Scientist: Which surface of the target does this antibody Fv cover? The target is a thioredoxin domain-containing protein from Persephonella.

Target sequence: MVNVNKVVIELLYKNGCPACIDIIEMVKSILAELGDYSDSIDFVTLDLFKDNERVVELGMYKCPSLAINGTVHYVGTKPTKEELKNLIVCELSKLLDIKAENR

Starting design: VH: QVQLQQSGAELMKPGASVKISCKATGYNLAERFTAWVKQRPGHGLEWIGEIIKAFSVTNYNEKFKGKATFTADTSSNTAYMQLSSLTSEDSAVYYCARMNYASLMLDYWGQGTTLTVSS VL: DIQMTQTTSSLSASLGDRVTISCRASQDISNALNWYQQKPDGTVKLLIYYASSLGSGVPSRFSGSGSGTDYSLTISNLEQEDIATYFCQQAYRLPFTFGGGTKLEIK

Predicted starting complex, target first:
Amino acid sequence: MVNVNKVVIELLYKNGCPACIDIIEMVKSILAELGDYSDSIDFVTLDLFKDNERVVELGMYKCPSLAINGTVHYVGTKPTKEELKNLIVCELSKLLDIKAENR
Amino acid sequence: QVQLQQSGAELMKPGASVKISCKATGYNLAERFTAWVKQRPGHGLEWIGEIIKAFSVTNYNEKFKGKATFTADTSSNTAYMQLSSLTSEDSAVYYCARMNYASLMLDYWGQGTTLTVSS
Amino acid sequence: DIQMTQTTSSLSASLGDRVTISCRASQDISNALNWYQQKPDGTVKLLIYYASSLGSGVPSRFSGSGSGTDYSLTISNLEQEDIATYFCQQAYRLPFTFGGGTKLEIK
């Protein structure tokens, strides 16, 4: 799921996974800190069965797995909030820089 | 036009602190990464780190953690780097530069600020 | 950290010459390689990014090439204003690192 006007965060989520819940709370907290810039960010949870094609395409073979703009950064582990915010902001900065150059 | 204007040369004593400014014109500094680079005479360039004020994110080269501190003031469109506990090894020219994350390059540079630390 | 090596620290050439400056990374950096020009007065400009893409306003006599660990900057038809020190820089992984520089002088 690539959106040229958005930063897309994809989490392979599984019921009963504490790390998955932690990541969801991290993402919510980061989006709140980004204010209106969060309108440029989509957060999607993937289910192993409902979203199997996407999960296989990304190579997400363990929960939790986390991808940003189609690049998997974590498989079977969770980031710190600081790490995740850094990754999101770098991708957001790319998007903003592209927009500035196209004006 | 995009321009970065740095504060003037500094002569400091060991143990002191100094704050170098980097004023941007032609763009909103808060919404772009500003990088800081050190150059000692006859040496290459060292990336100290970077800051993006709008998102409160900083990235420091591990070598400079505890030495350098980045801040920025949105109202004056100015980034700052503070260097603490100065030693003669901190004598260098310091540059600020705008980091373009779409192309991963330092596309505009300040004129440099010479820091001399002497006993 | 990724080490960037410019083995030639100083290079002399004549006006009109074709000059090539080399840069080597300690590991594959997948073309995430930039070139900067530092004039004698300390002014720094971006020349080349992503190994071969020309920076805004940079004369076409500058070109970049290479891949993997080995990269080059070429200046064709050398001009007096090209007296400068040239630095490569990898942008593949933090911390970003620079080569030691190659000082270009006119004979």

Colleague: It covers a helical face that mixes hydrophobic, polar and charged side chains, and it does so with its heavy-chain loops. All structures and outcomes here are computed rather than measured, with each effect judged by comparing predicted interfaces. Numbering runs sequentially along each chain.

Scientist: Take heavy-chain F33L. This phenylalanine in CDR-H1 rests against the target's V89 and S93. What happens with leucine?

Colleague: The candidate comes out far behind the starting design, and the prediction cannot place it on the target with confidence. Leucine is still hydrophobic, so the missing ingredient may be the broad, flat ring.

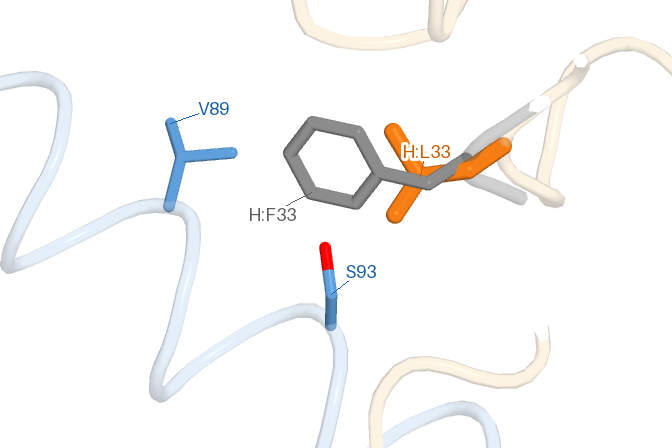
Heavy-chain F33L beside target V89 and S93, with the old side chain gray, the new one orange and target residues blue. In every panel, a dashed line is a polar contact in that particular model; only those that persist from model to model count as bonds in the text.

Scientist: What about heavy-chain Y101R, in CDR-H3? The tyrosine lies against target C90, S93 and K94, and its backbone hydrogen-bonds to D97.

Colleague: That comes out far ahead in the prediction and becomes the best design so far. Arginine keeps those contacts except for C90, and heavy-chain D107 no longer sits close to the like-charged target E101. Relief of that repulsion may help, as may a positive charge near this acidic stretch.

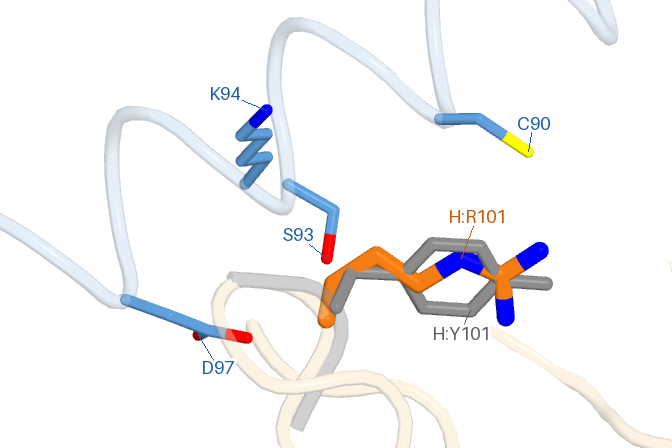
Heavy-chain Y101R with target C90, S93, K94 and D97.

Scientist: With R101 in place, suppose heavy-chain F33W puts a larger ring where phenylalanine meets target V89 and S93.

Colleague: The prediction is about level, so F33 stays. Tryptophan still leans on V89 and now hydrogen-bonds to S93. The site seems to have room for it, though the bond brings no clear gain.

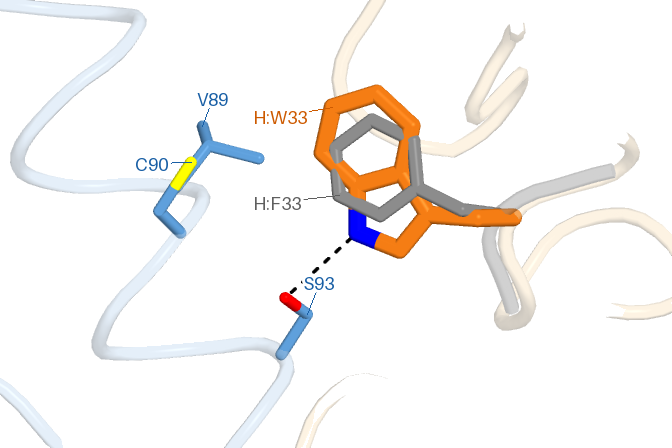
Heavy-chain F33W with target V89, C90 and S93.

Scientist: Consider heavy-chain E31M with R101Y. The CDR-H1 glutamate touches and hydrogen-bonds to target Y37, while the arginine contacts target S93, K94 and D97.

Colleague: This pair falls far behind the best design so far, with no reliable placement. It undoes the helpful arginine, and methionine is a poor substitute for glutamate as a hydrogen-bond partner. Since the starting design docks with tyrosine there, E31M probably adds to the damage.

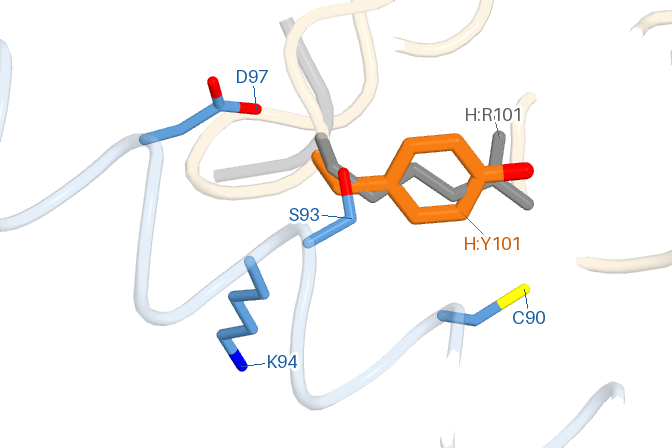
Heavy-chain R101Y with target C90, S93, K94 and D97.

Scientist: How does heavy-chain F33L fare alongside T58S? F33 sits on target V89 and S93, and the CDR-H2 threonine only grazes target N86.

Colleague: It lands far behind, again without a dependable binding position. F33L has the same effect alone in the starting design, so it is the likelier cause. We learn little about serine.

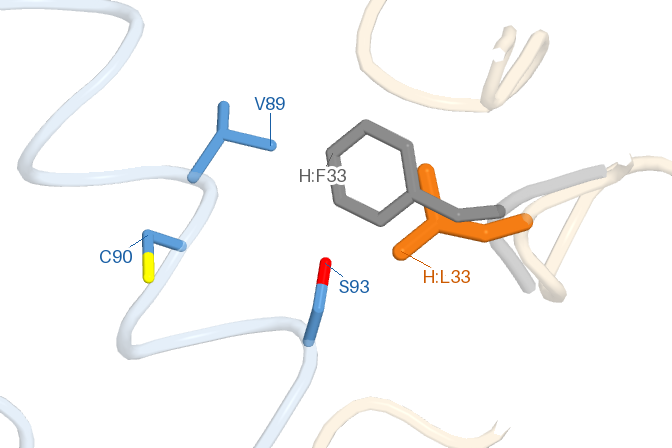
Heavy-chain F33L with target V89, C90 and S93.

Scientist: Another candidate combines heavy-chain E31R and F55E. E31 bonds to target Y37. F55, in CDR-H2, nestles among target L34, Y37, V89, L92 and L96, with a backbone hydrogen bond to K85.

Colleague: The prediction puts it far behind and finds no convincing arrangement. Burying a charged glutamate in that hydrophobic patch should be costly. The charge reversal at heavy-chain position 31 could also hurt, and the two effects cannot be separated.

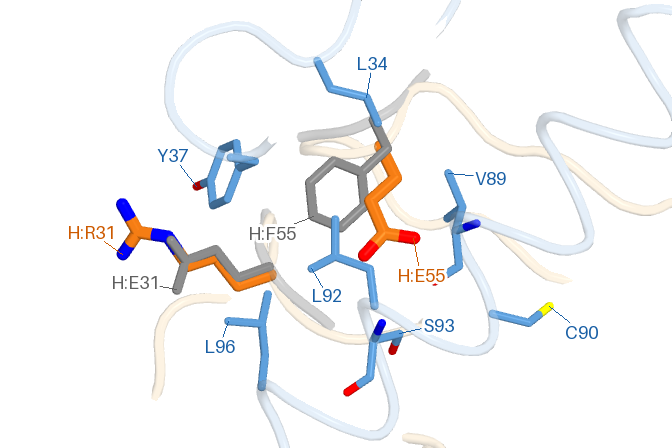
Heavy-chain F55E and E31R laid onto the earlier design's pose, with target L34, Y37, V89, C90, L92, S93 and L96.

Scientist: And heavy-chain N59H with A102S? The CDR-H2 asparagine hydrogen-bonds to target N86, and the CDR-H3 alanine touches target I98.

Colleague: Together they come out far behind. Histidine merely brushes N86 and C90, without the hydrogen bond, while serine keeps the I98 contact. The lost bond is a plausible cause, though a polar hydroxyl beside isoleucine may contribute.

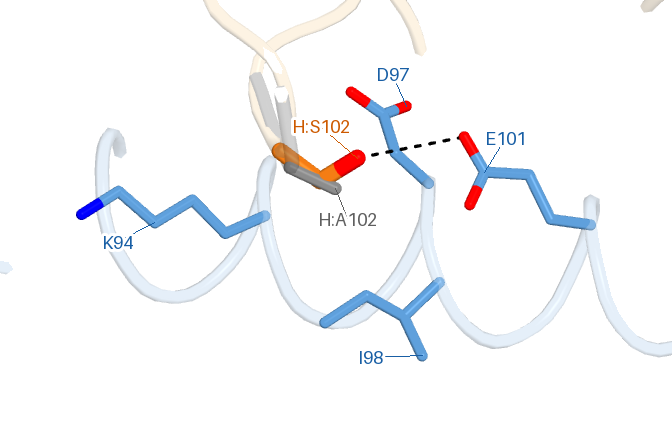
Heavy-chain A102S with target K94, D97, I98 and E101.

Scientist: What of heavy-chain K53A and M99F? The CDR-H2 lysine has no consistent contact with the target, and the CDR-H3 methionine hardly reaches target D97.

Colleague: This candidate comes out ahead, and both mutations carry forward. Neither new side chain engages the target any more than before. Elsewhere, heavy-chain R101 picks up target C90, and heavy-chain A54 loses touch with target Y37. The loops may be settling differently, but the contacts do not clearly explain the gain or assign it to either mutation.

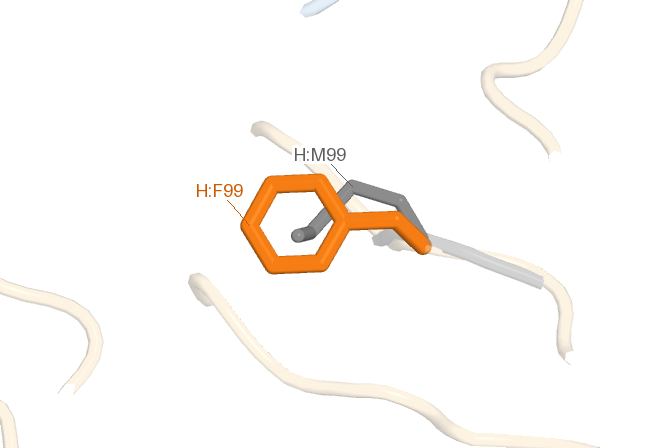
Heavy-chain M99F, with no target residue close enough to be drawn.

Scientist: From there, take heavy-chain I52S with F55L. I52, in CDR-H2, skims target V89 and S93, and F55 fills the patch around target L34, Y37, V89, L92 and L96.

Colleague: Those leave it far behind the best design so far, and its position on the target becomes uncertain. Both side chains shrink, which may leave too little hydrophobic surface around V89.

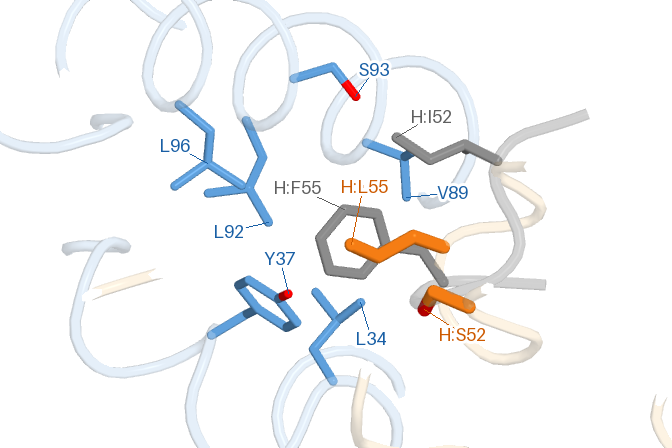
Heavy-chain F55L and I52S with target L34, Y37, V89, L92, S93 and L96.

Scientist: Suppose heavy-chain F33V comes with S103F. F33 covers target V89 and S93, while the CDR-H3 serine makes only glancing contact with target E101.

Colleague: It comes out behind. Valine scarcely reaches S93 and leaves V89, although the new phenylalanine rests on E101. Heavy-chain N59 loses its bond to target N86, and heavy-chain D107 again approaches E101. These costs seem to outweigh the added packing, which includes heavy-chain A54 returning to target Y37.

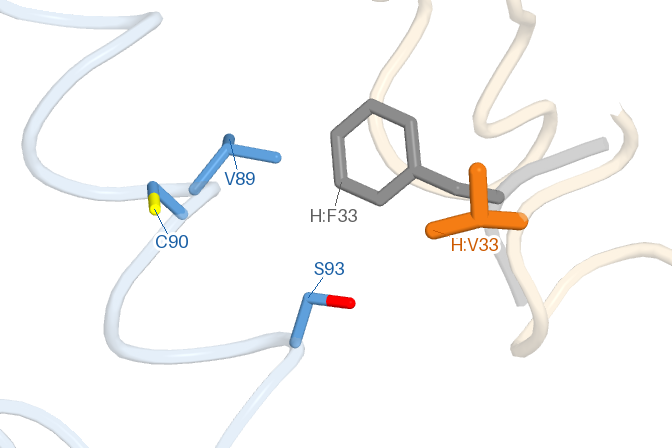
Heavy-chain F33V with target V89, C90 and S93.

Scientist: What if heavy-chain F33V is paired with F55L? One ring lies on target V89 and S93, the other in the neighboring hydrophobic patch.

Colleague: The prediction has that far behind. Valine just grazes S93, and leucine keeps target Y37, L92 and L96 but loses L34, V89 and the backbone bond to K85. Heavy-chain V57 and N59 also let go of target K85 and N86. New salt bridges join heavy-chain E31 to target R103 and heavy-chain R32 to target E101, suggesting a shifted binder, but they apparently cannot replace the rings' packing.

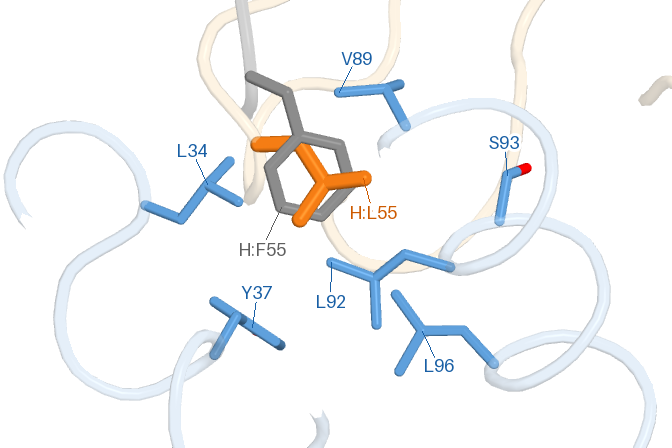
Heavy-chain F55L with target L34, Y37, V89, L92, S93 and L96.

Scientist: How about heavy-chain R101T alone? The arginine now runs along target C90, S93 and K94, with its backbone bonded to D97.

Colleague: Threonine comes out far behind. Yet it keeps all those contacts and adds a hydrogen bond to S93, so contacts do not account for the drop. Both tyrosine and threonine trail arginine here, which hints that its charge or flexible reach matters, even without a salt bridge.

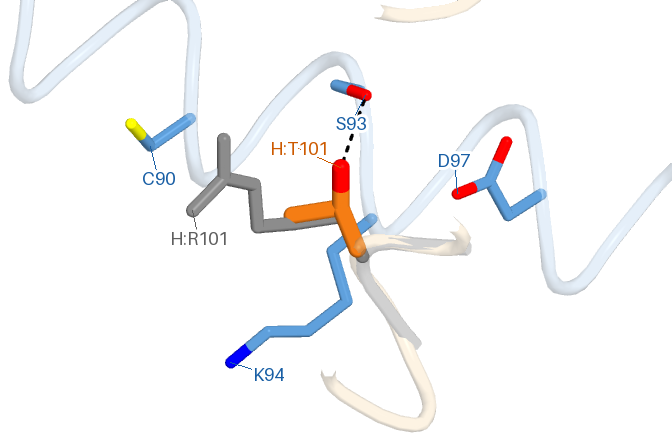
Heavy-chain R101T with target C90, S93, K94 and D97.

Scientist: Heavy-chain R32, in CDR-H1, lies against target D97 and forms a salt bridge with it. What does R32Y do?

Colleague: It sends the design far behind in the prediction. Tyrosine still touches D97, but the salt bridge is gone. With no other mutation involved, this is good evidence that D97 favors a positive partner.

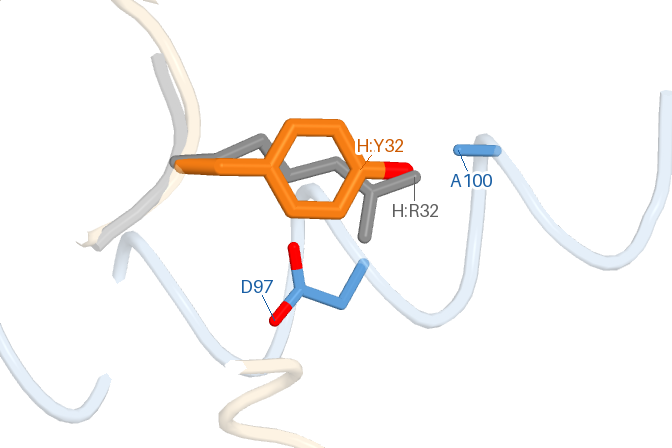
Heavy-chain R32Y with target D97 and A100.

Scientist: Does heavy-chain F33L behave any differently in the best design so far, where F33 still meets target V89 and S93?

Colleague: No, it ends up far behind, with no trustworthy docking. The gains elsewhere evidently do not compensate for the ring. Size alone is an incomplete explanation, though, because the candidates with the smaller valine do dock.

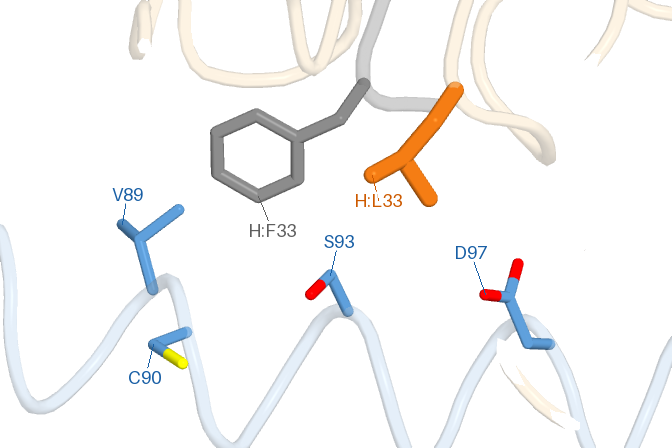
Heavy-chain F33L with target V89, C90, S93 and D97.

Scientist: Consider heavy-chain F55Y with N59D. F55 occupies the target's hydrophobic patch, and N59 hydrogen-bonds to target N86.

Colleague: The pair comes out far behind, and the prediction settles on no clear placement. Tyrosine may push a hydroxyl into nonpolar surroundings, while aspartate adds charge and removes the amide's hydrogen-bond donor. Either could be responsible.

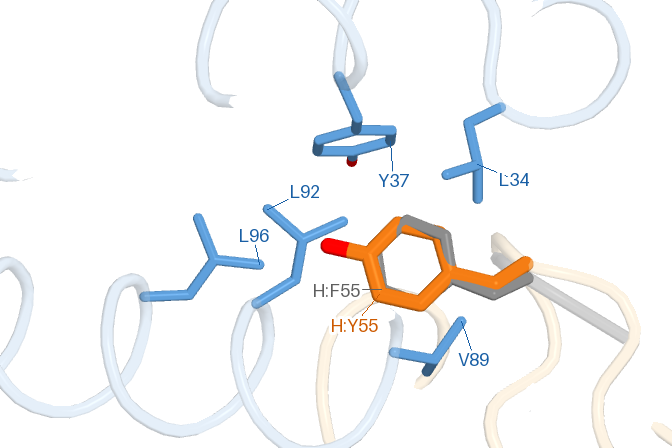
Heavy-chain F55Y with target L34, Y37, V89, L92 and L96.

Scientist: And heavy-chain N59Y with A102K? That changes the asparagine bonded to target N86 and the alanine against target I98.

Colleague: This candidate finishes far behind. Lysine keeps I98 and gains a salt bridge to target E101, but tyrosine makes no lasting contact. Losing the N86 bond is a recurring suspect, although lysine's bulk could also be a problem.

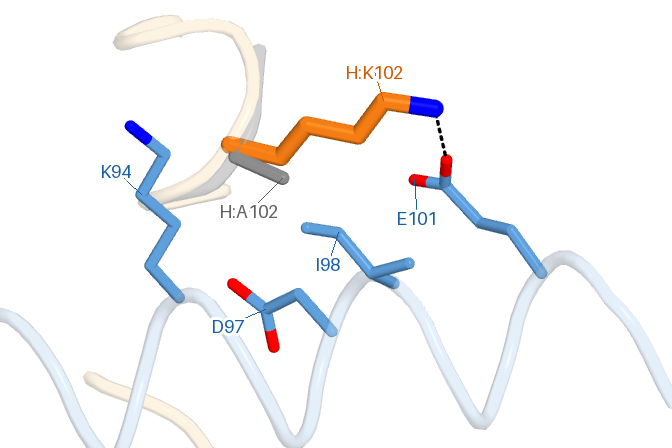
Heavy-chain A102K with target K94, D97, I98 and E101.

Scientist: What about heavy-chain F33W with L104S? F33 rests on target V89 and S93, and the CDR-H3 leucine has no stable target contact.

Colleague: That comes out ahead in the prediction, and both mutations are kept. Tryptophan spans V89, C90 and S93 and hydrogen-bonds to S93, while serine stays off the target. Heavy-chain V57 gains target N86, and heavy-chain A102 gains target K94 and a backbone bond to D97. Heavy-chain R32 and R101 give up some packing. F33W alone is level in an earlier design, so the gain may depend on L104S or on the K53A and M99F background.

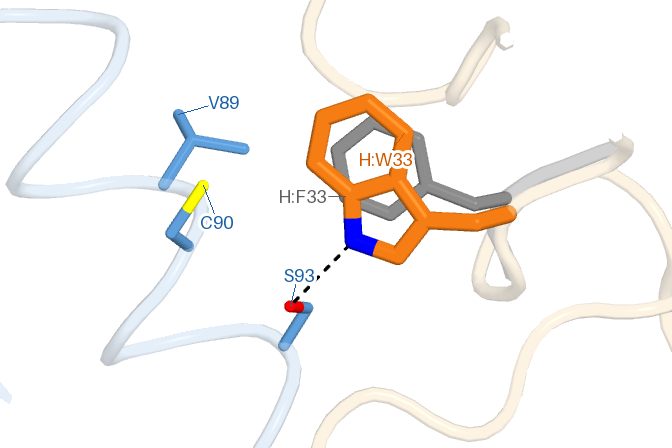
Heavy-chain F33W with target V89, C90 and S93.

Scientist: Which design is best overall?

Colleague: That one, carrying heavy-chain F33W, K53A, M99F, Y101R and L104S, with the light chain unchanged. It comes out far ahead of the start, and its predicted interface is confident.

Final design: VH: QVQLQQSGAELMKPGASVKISCKATGYNLAERWTAWVKQRPGHGLEWIGEIIAAFSVTNYNEKFKGKATFTADTSSNTAYMQLSSLTSEDSAVYYCARFNRASSMLDYWGQGTTLTVSS VL: DIQMTQTTSSLSASLGDRVTISCRASQDISNALNWYQQKPDGTVKLLIYYASSLGSGVPSRFSGSGSGTDYSLTISNLEQEDIATYFCQQAYRLPFTFGGGTKLEIK

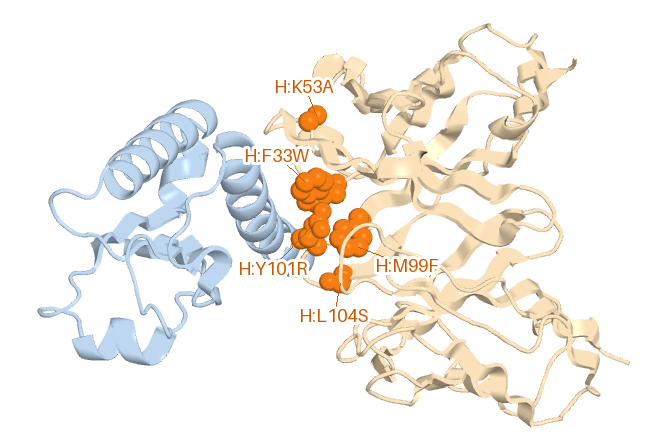
The whole final complex, with the target pale blue, the binder pale orange and side chains that differ from the start as orange spheres.

Scientist: So what does this target want from a binder?

Colleague: The predictions favor aromatic rings on either side of target V89: phenylalanine or tryptophan at heavy-chain 33, toward S93, and phenylalanine at heavy-chain 55, among target L34, Y37, L92 and L96. Near the acidic end of the site they favor arginine at heavy-chain 32, bridging to target D97, and at heavy-chain 101, along target C90 and K94.

They also favor keeping heavy-chain E31 and N59 bonded to target Y37 and N86, and a small heavy-chain A102 against target I98. Those preferences, like the one for F55, come from paired mutations and are less certain.

Avoid aliphatic replacements for the rings, polar groups in the hydrophobic patch and neutral replacements for either arginine. An extra hydrogen bond or salt bridge is no assurance of better predicted binding, especially when it comes at the cost of these residues.